# Side-chain replacements in a minibinder against ribosome hibernation promoting factor

The target was bacterial ribosome hibernation promoting factor, a protein that helps hold ribosomes in an inactive state. The binding site covered a helical surface and the loops and strand beside it.

Target sequence: MQLAINFKQMESSDALKSYAQEKLDKLDKMLDAPGEANLVLSIEKIRHIAEVNLVSDKLRINAKEEAETMYSALDGLSDKVQAQIKKNKEKARRHLAGDKQTIKTTPELESLEK

Starting minibinder, 67 residues: SFREAFRRFLERNPRLSIRSATRIGRRYFELRAEREGLDLGAYSRIMYELLDAHHNARVALRAAEAQ

Binder helices 2 and 3 faced the target's aromatic Y19 and Y71 and its acidic E22, E68, D75 and D79. All structures and effects described here were computed, and none was measured. Each variant was compared with its parent sequence, the best design up to that point.

## The surface around target Y71 and D79

The replacement D52->L was predicted to weaken binding greatly. In helix 3, D52 had hydrogen-bonded to target S13 and Y71 while resting against A15 and Y71. Leucine has a similar size but cannot make those bonds, which may explain why the variant had no reliably modelled position on the target.

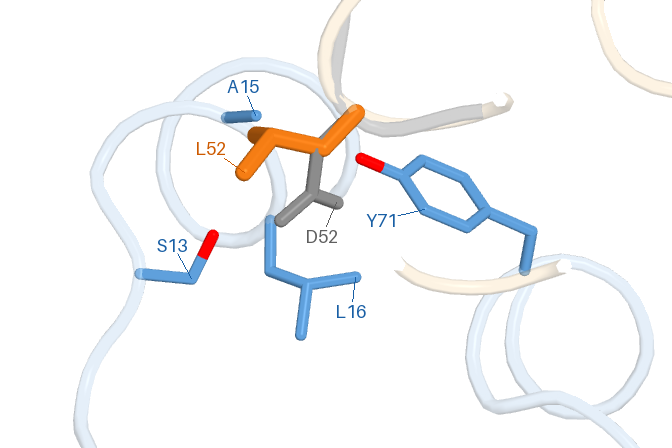
Binder D52->L overlaid on the parent's pose, with the old side chain gray, the new one orange and target S13, A15, L16 and Y71 blue. Each close-up shows one of several predicted models, with close polar atoms joined by dashes; some don't hold up in repeat predictions, and the text doesn't count them.

Together, I18->A, Y48->R and L51->V were predicted to impair binding severely. Binder I18 had lain against target Y19 and Y71, binder L51 against Y71, and binder Y48 against target S13 and L16. The smaller side chains probably covered the target's aromatic rings less well, but the modelled complex was uncertain, and the added arginine may also have contributed.

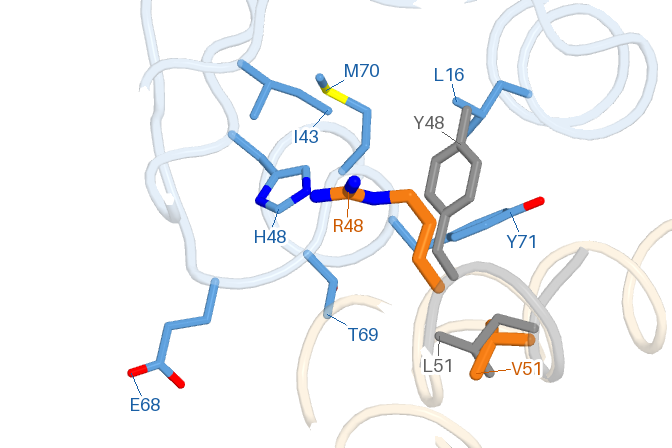
Binder Y48->R and L51->V overlaid on the parent's pose, near target L16, H48, T69 and Y71.

A large predicted weakening followed R19->Y with H55->N. Binder R19 had contacted target D75 and formed a salt bridge with D79. Binder H55 had nestled among target A15, S18 and Y19, hydrogen-bonding to S18 and the Y19 backbone. No dependable complex emerged, perhaps because tyrosine lacks the charge, asparagine lacks the reach, or both.

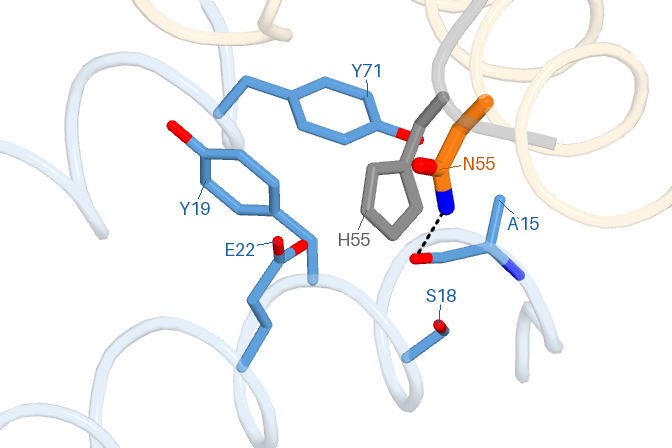
Binder H55->N beside target A15, S18 and Y19.

On its own, R19->E was predicted to impair binding. This reversed the charge at a helix 2 position facing target D75 and D79. Although arginine had sat near the like-charged target K23, repulsion from the two aspartates plausibly outweighed any relief there. The glutamate's contacts could not be assigned with confidence.

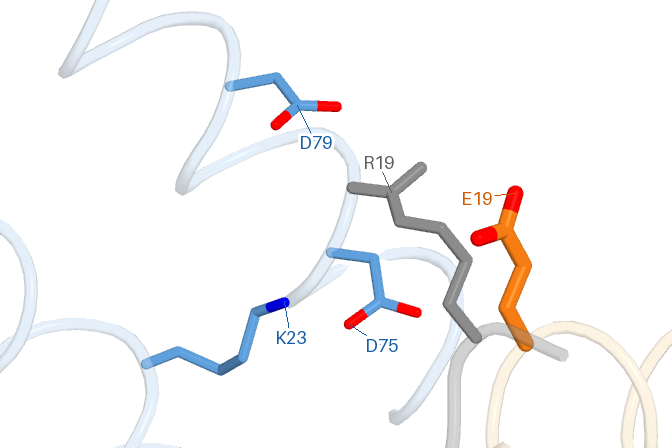
Binder R19->E with target K23, D75 and D79.

The variant carrying I18->L, Y43->I and D52->S was predicted to bind far more weakly. It reshaped the side chain against target Y19 and Y71, removed a ring from beside target T69, and shortened the hydrogen-bonding partner of target S13 and Y71. Its placement was unresolved. Losing D52 was a reasonable suspect, given the earlier single replacement, but was not isolated here.

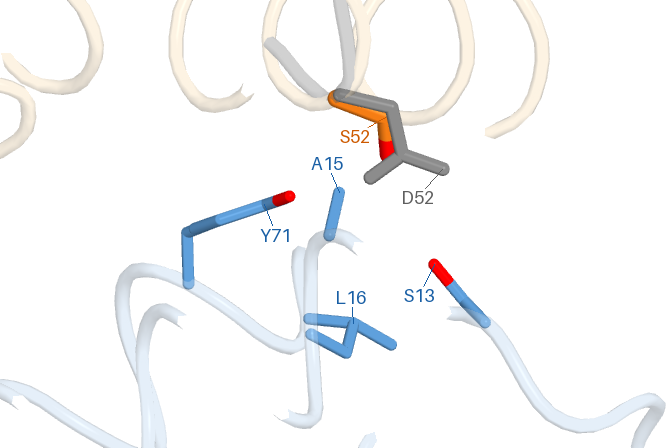
Binder D52->S overlaid on the parent's pose, near target S13, A15, L16 and Y71.

## The target helices near S72 and Y19

T22->S, in helix 2, was predicted to improve binding and was carried forward. Threonine had only grazed target T69, Y71 and S72, and serine, smaller by a methyl group, kept light contact with the last two. Elsewhere, binder S44 lost its hydrogen bond to the target E68 backbone. These contacts did not explain the gain.

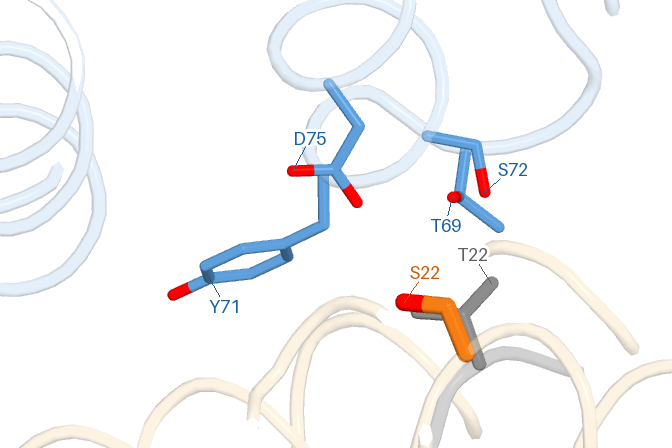
Binder T22->S near target T69, Y71, S72 and D75.

Combining R19->K, L40->I and D52->A was predicted to weaken binding sharply. Lysine preserved the positive charge that had faced target D79, and isoleucine the hydrophobic character that had met target I46. Alanine could make none of the aspartate's hydrogen bonds, making it the likeliest cause, although the model gave no trustworthy arrangement to check.

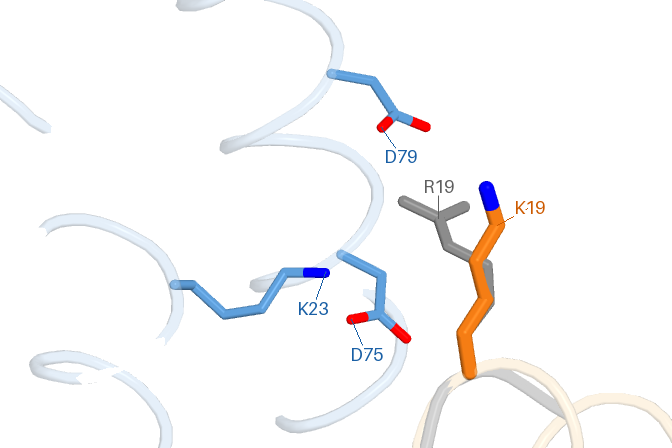
Binder R19->K overlaid on the parent's pose, near target K23, D75 and D79.

R19->W, H55->F and R62->L were jointly predicted to impair binding greatly. The original residues had supplied a salt bridge to target D79, hydrogen bonds to target S18 and Y19, and a salt bridge to target E22, respectively. The hydrophobic replacements could not reproduce this pattern, which probably accounted for the lack of a well-defined complex.

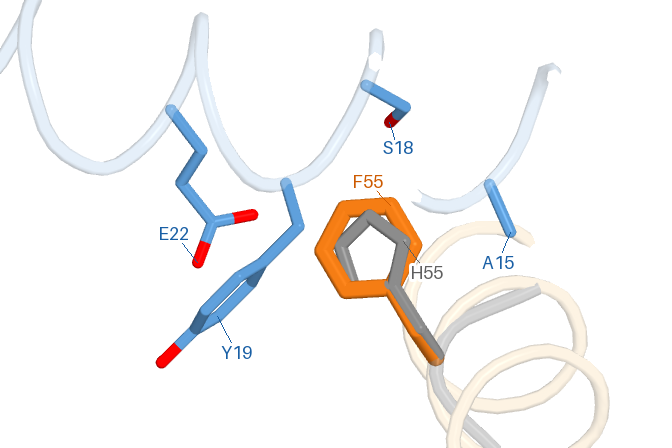
Binder H55->F overlaid on the parent's pose, near target A15, S18, Y19 and E22.

## The edge around target I46, H48 and T69

The helix 3 pair L40->E and Y48->N was predicted to strengthen binding, and both entered the parent sequence. Whereas binder Y48 had leaned on target S13 and L16, N48 hydrogen-bonded to target H48 and the M70 backbone and lay against T69. Binder E40 only brushed target I46, where leucine had made fuller contact. Binder S44 regained its bond to the target E68 backbone, while binder Y43 lost contact with T69. The small amide's new hydrogen bonds offered the likeliest explanation, though neither replacement was tried alone.

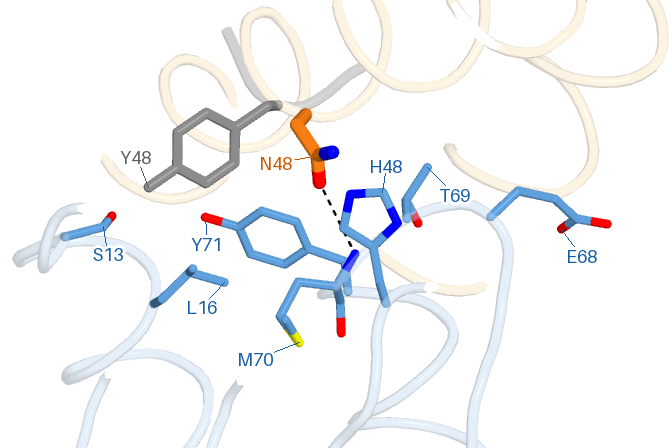
Binder Y48->N among target S13, L16, H48, T69 and M70.

With N48->Q, L51->I and V59->E, predicted binding became much weaker. The extra methylene of glutamine may have misplaced the amide that had reached target H48 and M70, and branched isoleucine may have fitted target Y71 less well. Glutamate also added charge where valine had skimmed target S18. The variant could not be placed reliably, leaving these possibilities open.

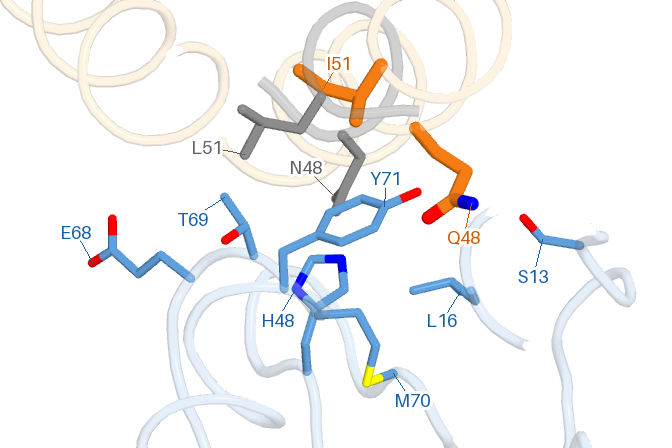
Binder N48->Q and L51->I near target H48, T69, M70 and Y71.

## The acidic residues facing binder helix 2

R19->W with R26->Y was predicted to weaken binding. Both arginines' salt bridges, to target D79 and E68, disappeared: W19 made only glancing contact with target D75, and Y26 rested against E68. Binder S22 gained packing and a hydrogen bond with target T69, and binder E40 settled against target I46. However, binder S44 and N48 lost their bonds to target E68 and H48, and binder M47 parted from T69. Aromatic bulk appeared to be a poor substitute for charge pairing.

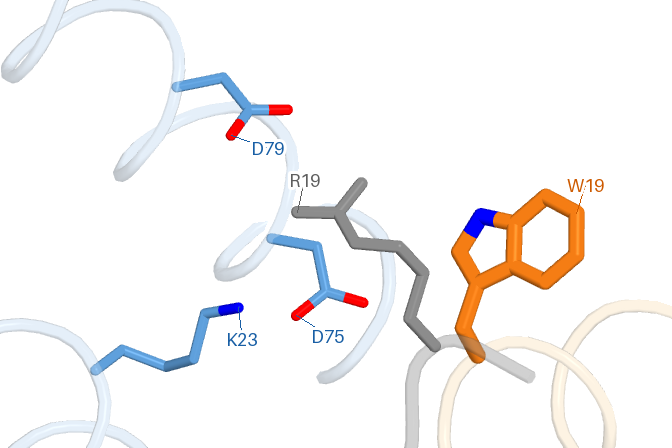
Binder R19->W with target K23, D75 and D79.

The set R19->Q, L51->K and R58->Y was predicted to impair binding heavily. It removed the charges that had paired with target D79 and E22 and put a charged side chain where leucine had met the ring of target Y71. Any of these could have explained why no convincing bound arrangement was found.

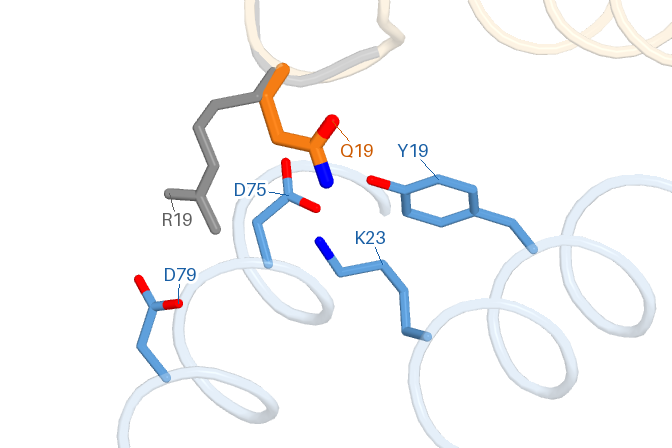
Binder R19->Q overlaid on the parent's pose, near target Y19, K23, D75 and D79.

## The target helix bearing S18 and E22

Introduced alone, H55->F was predicted to weaken binding greatly. Phenylalanine kept the histidine's packing with target A15, S18 and Y19 but lost its hydrogen bonds to S18 and the Y19 backbone. Elsewhere, binder D52 lost contact with target A15, binder E40 approached the like-charged target E68, and binder S44 met target I46. Filling the space with a ring seemed insufficient without histidine's polar nitrogens.

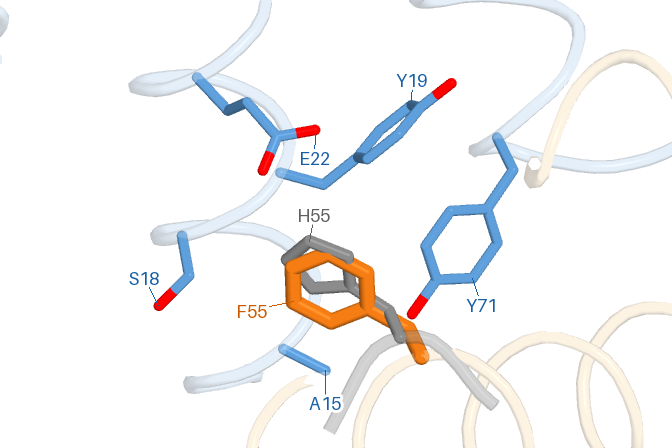
Binder H55->F beside target A15, S18, Y19, E22 and Y71.

For R58->W with V59->A, the prediction was a large impairment of binding. Tryptophan lay against target E22 in place of a salt bridge, and alanine gave up valine's faint contact with target S18. Binder D52 gained a hydrogen bond to target S13, while binder E40 again neared target E68. The lost charge pair was a plausible cause, though it was not separated from the alanine's effect.

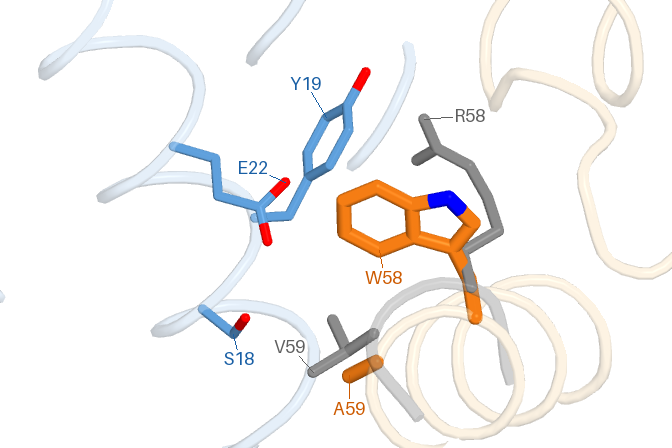
Binder R58->W and V59->A near target S18, Y19 and E22.

## The periphery of the interface

Y28->F was predicted to leave binding essentially unchanged, and the parent sequence was retained. Neither ring made lasting contact with the target from this helix 2 position, so the hydroxyl group presumably mattered little.

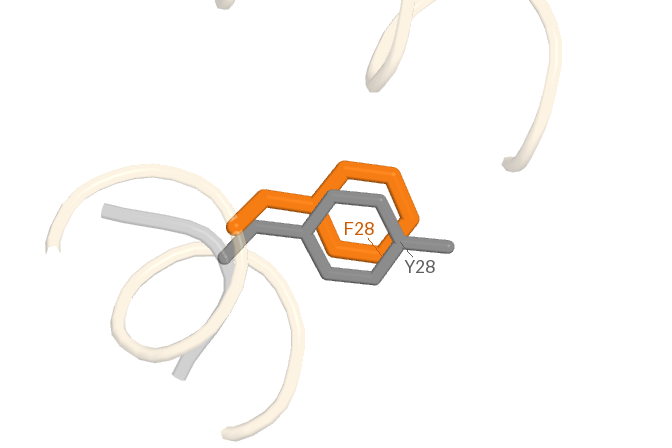
Binder Y28->F, with no target residue close enough to be drawn.

The helix 3 replacements E40->K, G41->E and A53->E were predicted to improve binding, and all three were kept. Binder K40 lay against target I46 and formed a salt bridge with target E68, a combination suited to lysine's long hydrocarbon stem and positive tip. Binder E41 also pressed against I46, which the old residues at both positions had scarcely reached. Position 53 stayed out of steady contact. The new interactions probably helped, but the credit could not be divided.

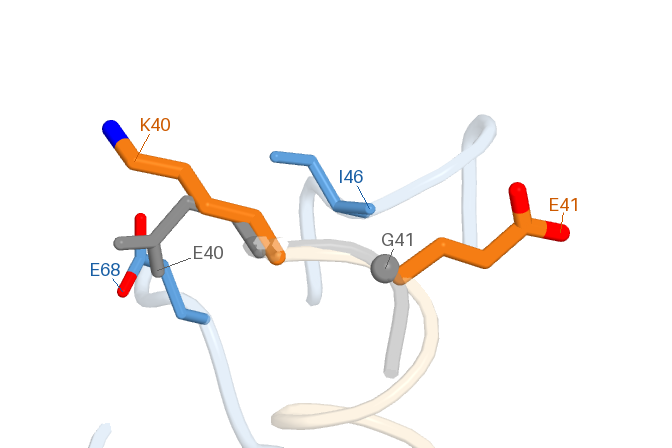
Binder E40->K and G41->E with target I46 and E68.

## The interface as a whole

This last variant was the best overall and was predicted to bind far more strongly than the starting design. It differed from the start by T22->S, L40->K, G41->E, Y48->N and A53->E.

Final sequence: SFREAFRRFLERNPRLSIRSASRIGRRYFELRAEREGLDKEAYSRIMNELLDEHHNARVALRAAEAQ

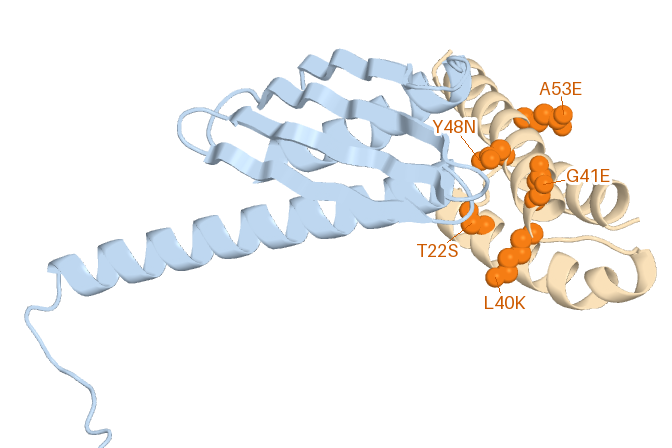
The final complex, with the target pale blue, the binder pale orange and the side chains that differ from the start as orange spheres.

The predictions favored hydrogen-bonding side chains along binder helix 3: aspartate at 52 for target Y71, and histidine at 55 for target S18 and Y19. They also favored arginine at 19, opposite target D75 and D79. Single replacements supported each of these preferences.

Combined replacements suggested, less directly, keeping the binder's hydrophobic I18 and L51 against the target tyrosines and a short amide at 48 for target H48 and M70. They also pointed to positive charges at binder positions 26 and 40 for target E68, and at 58 and 62 for target E22, with side chains at 40 and 41 long enough to reach target I46. Serine was preferred to threonine at binder position 22, for no evident reason. The changes to avoid, according to the predictions, were placing an acid opposite the target's aspartates and trading the hydrogen bonds or salt bridges of this interface for hydrophobic bulk.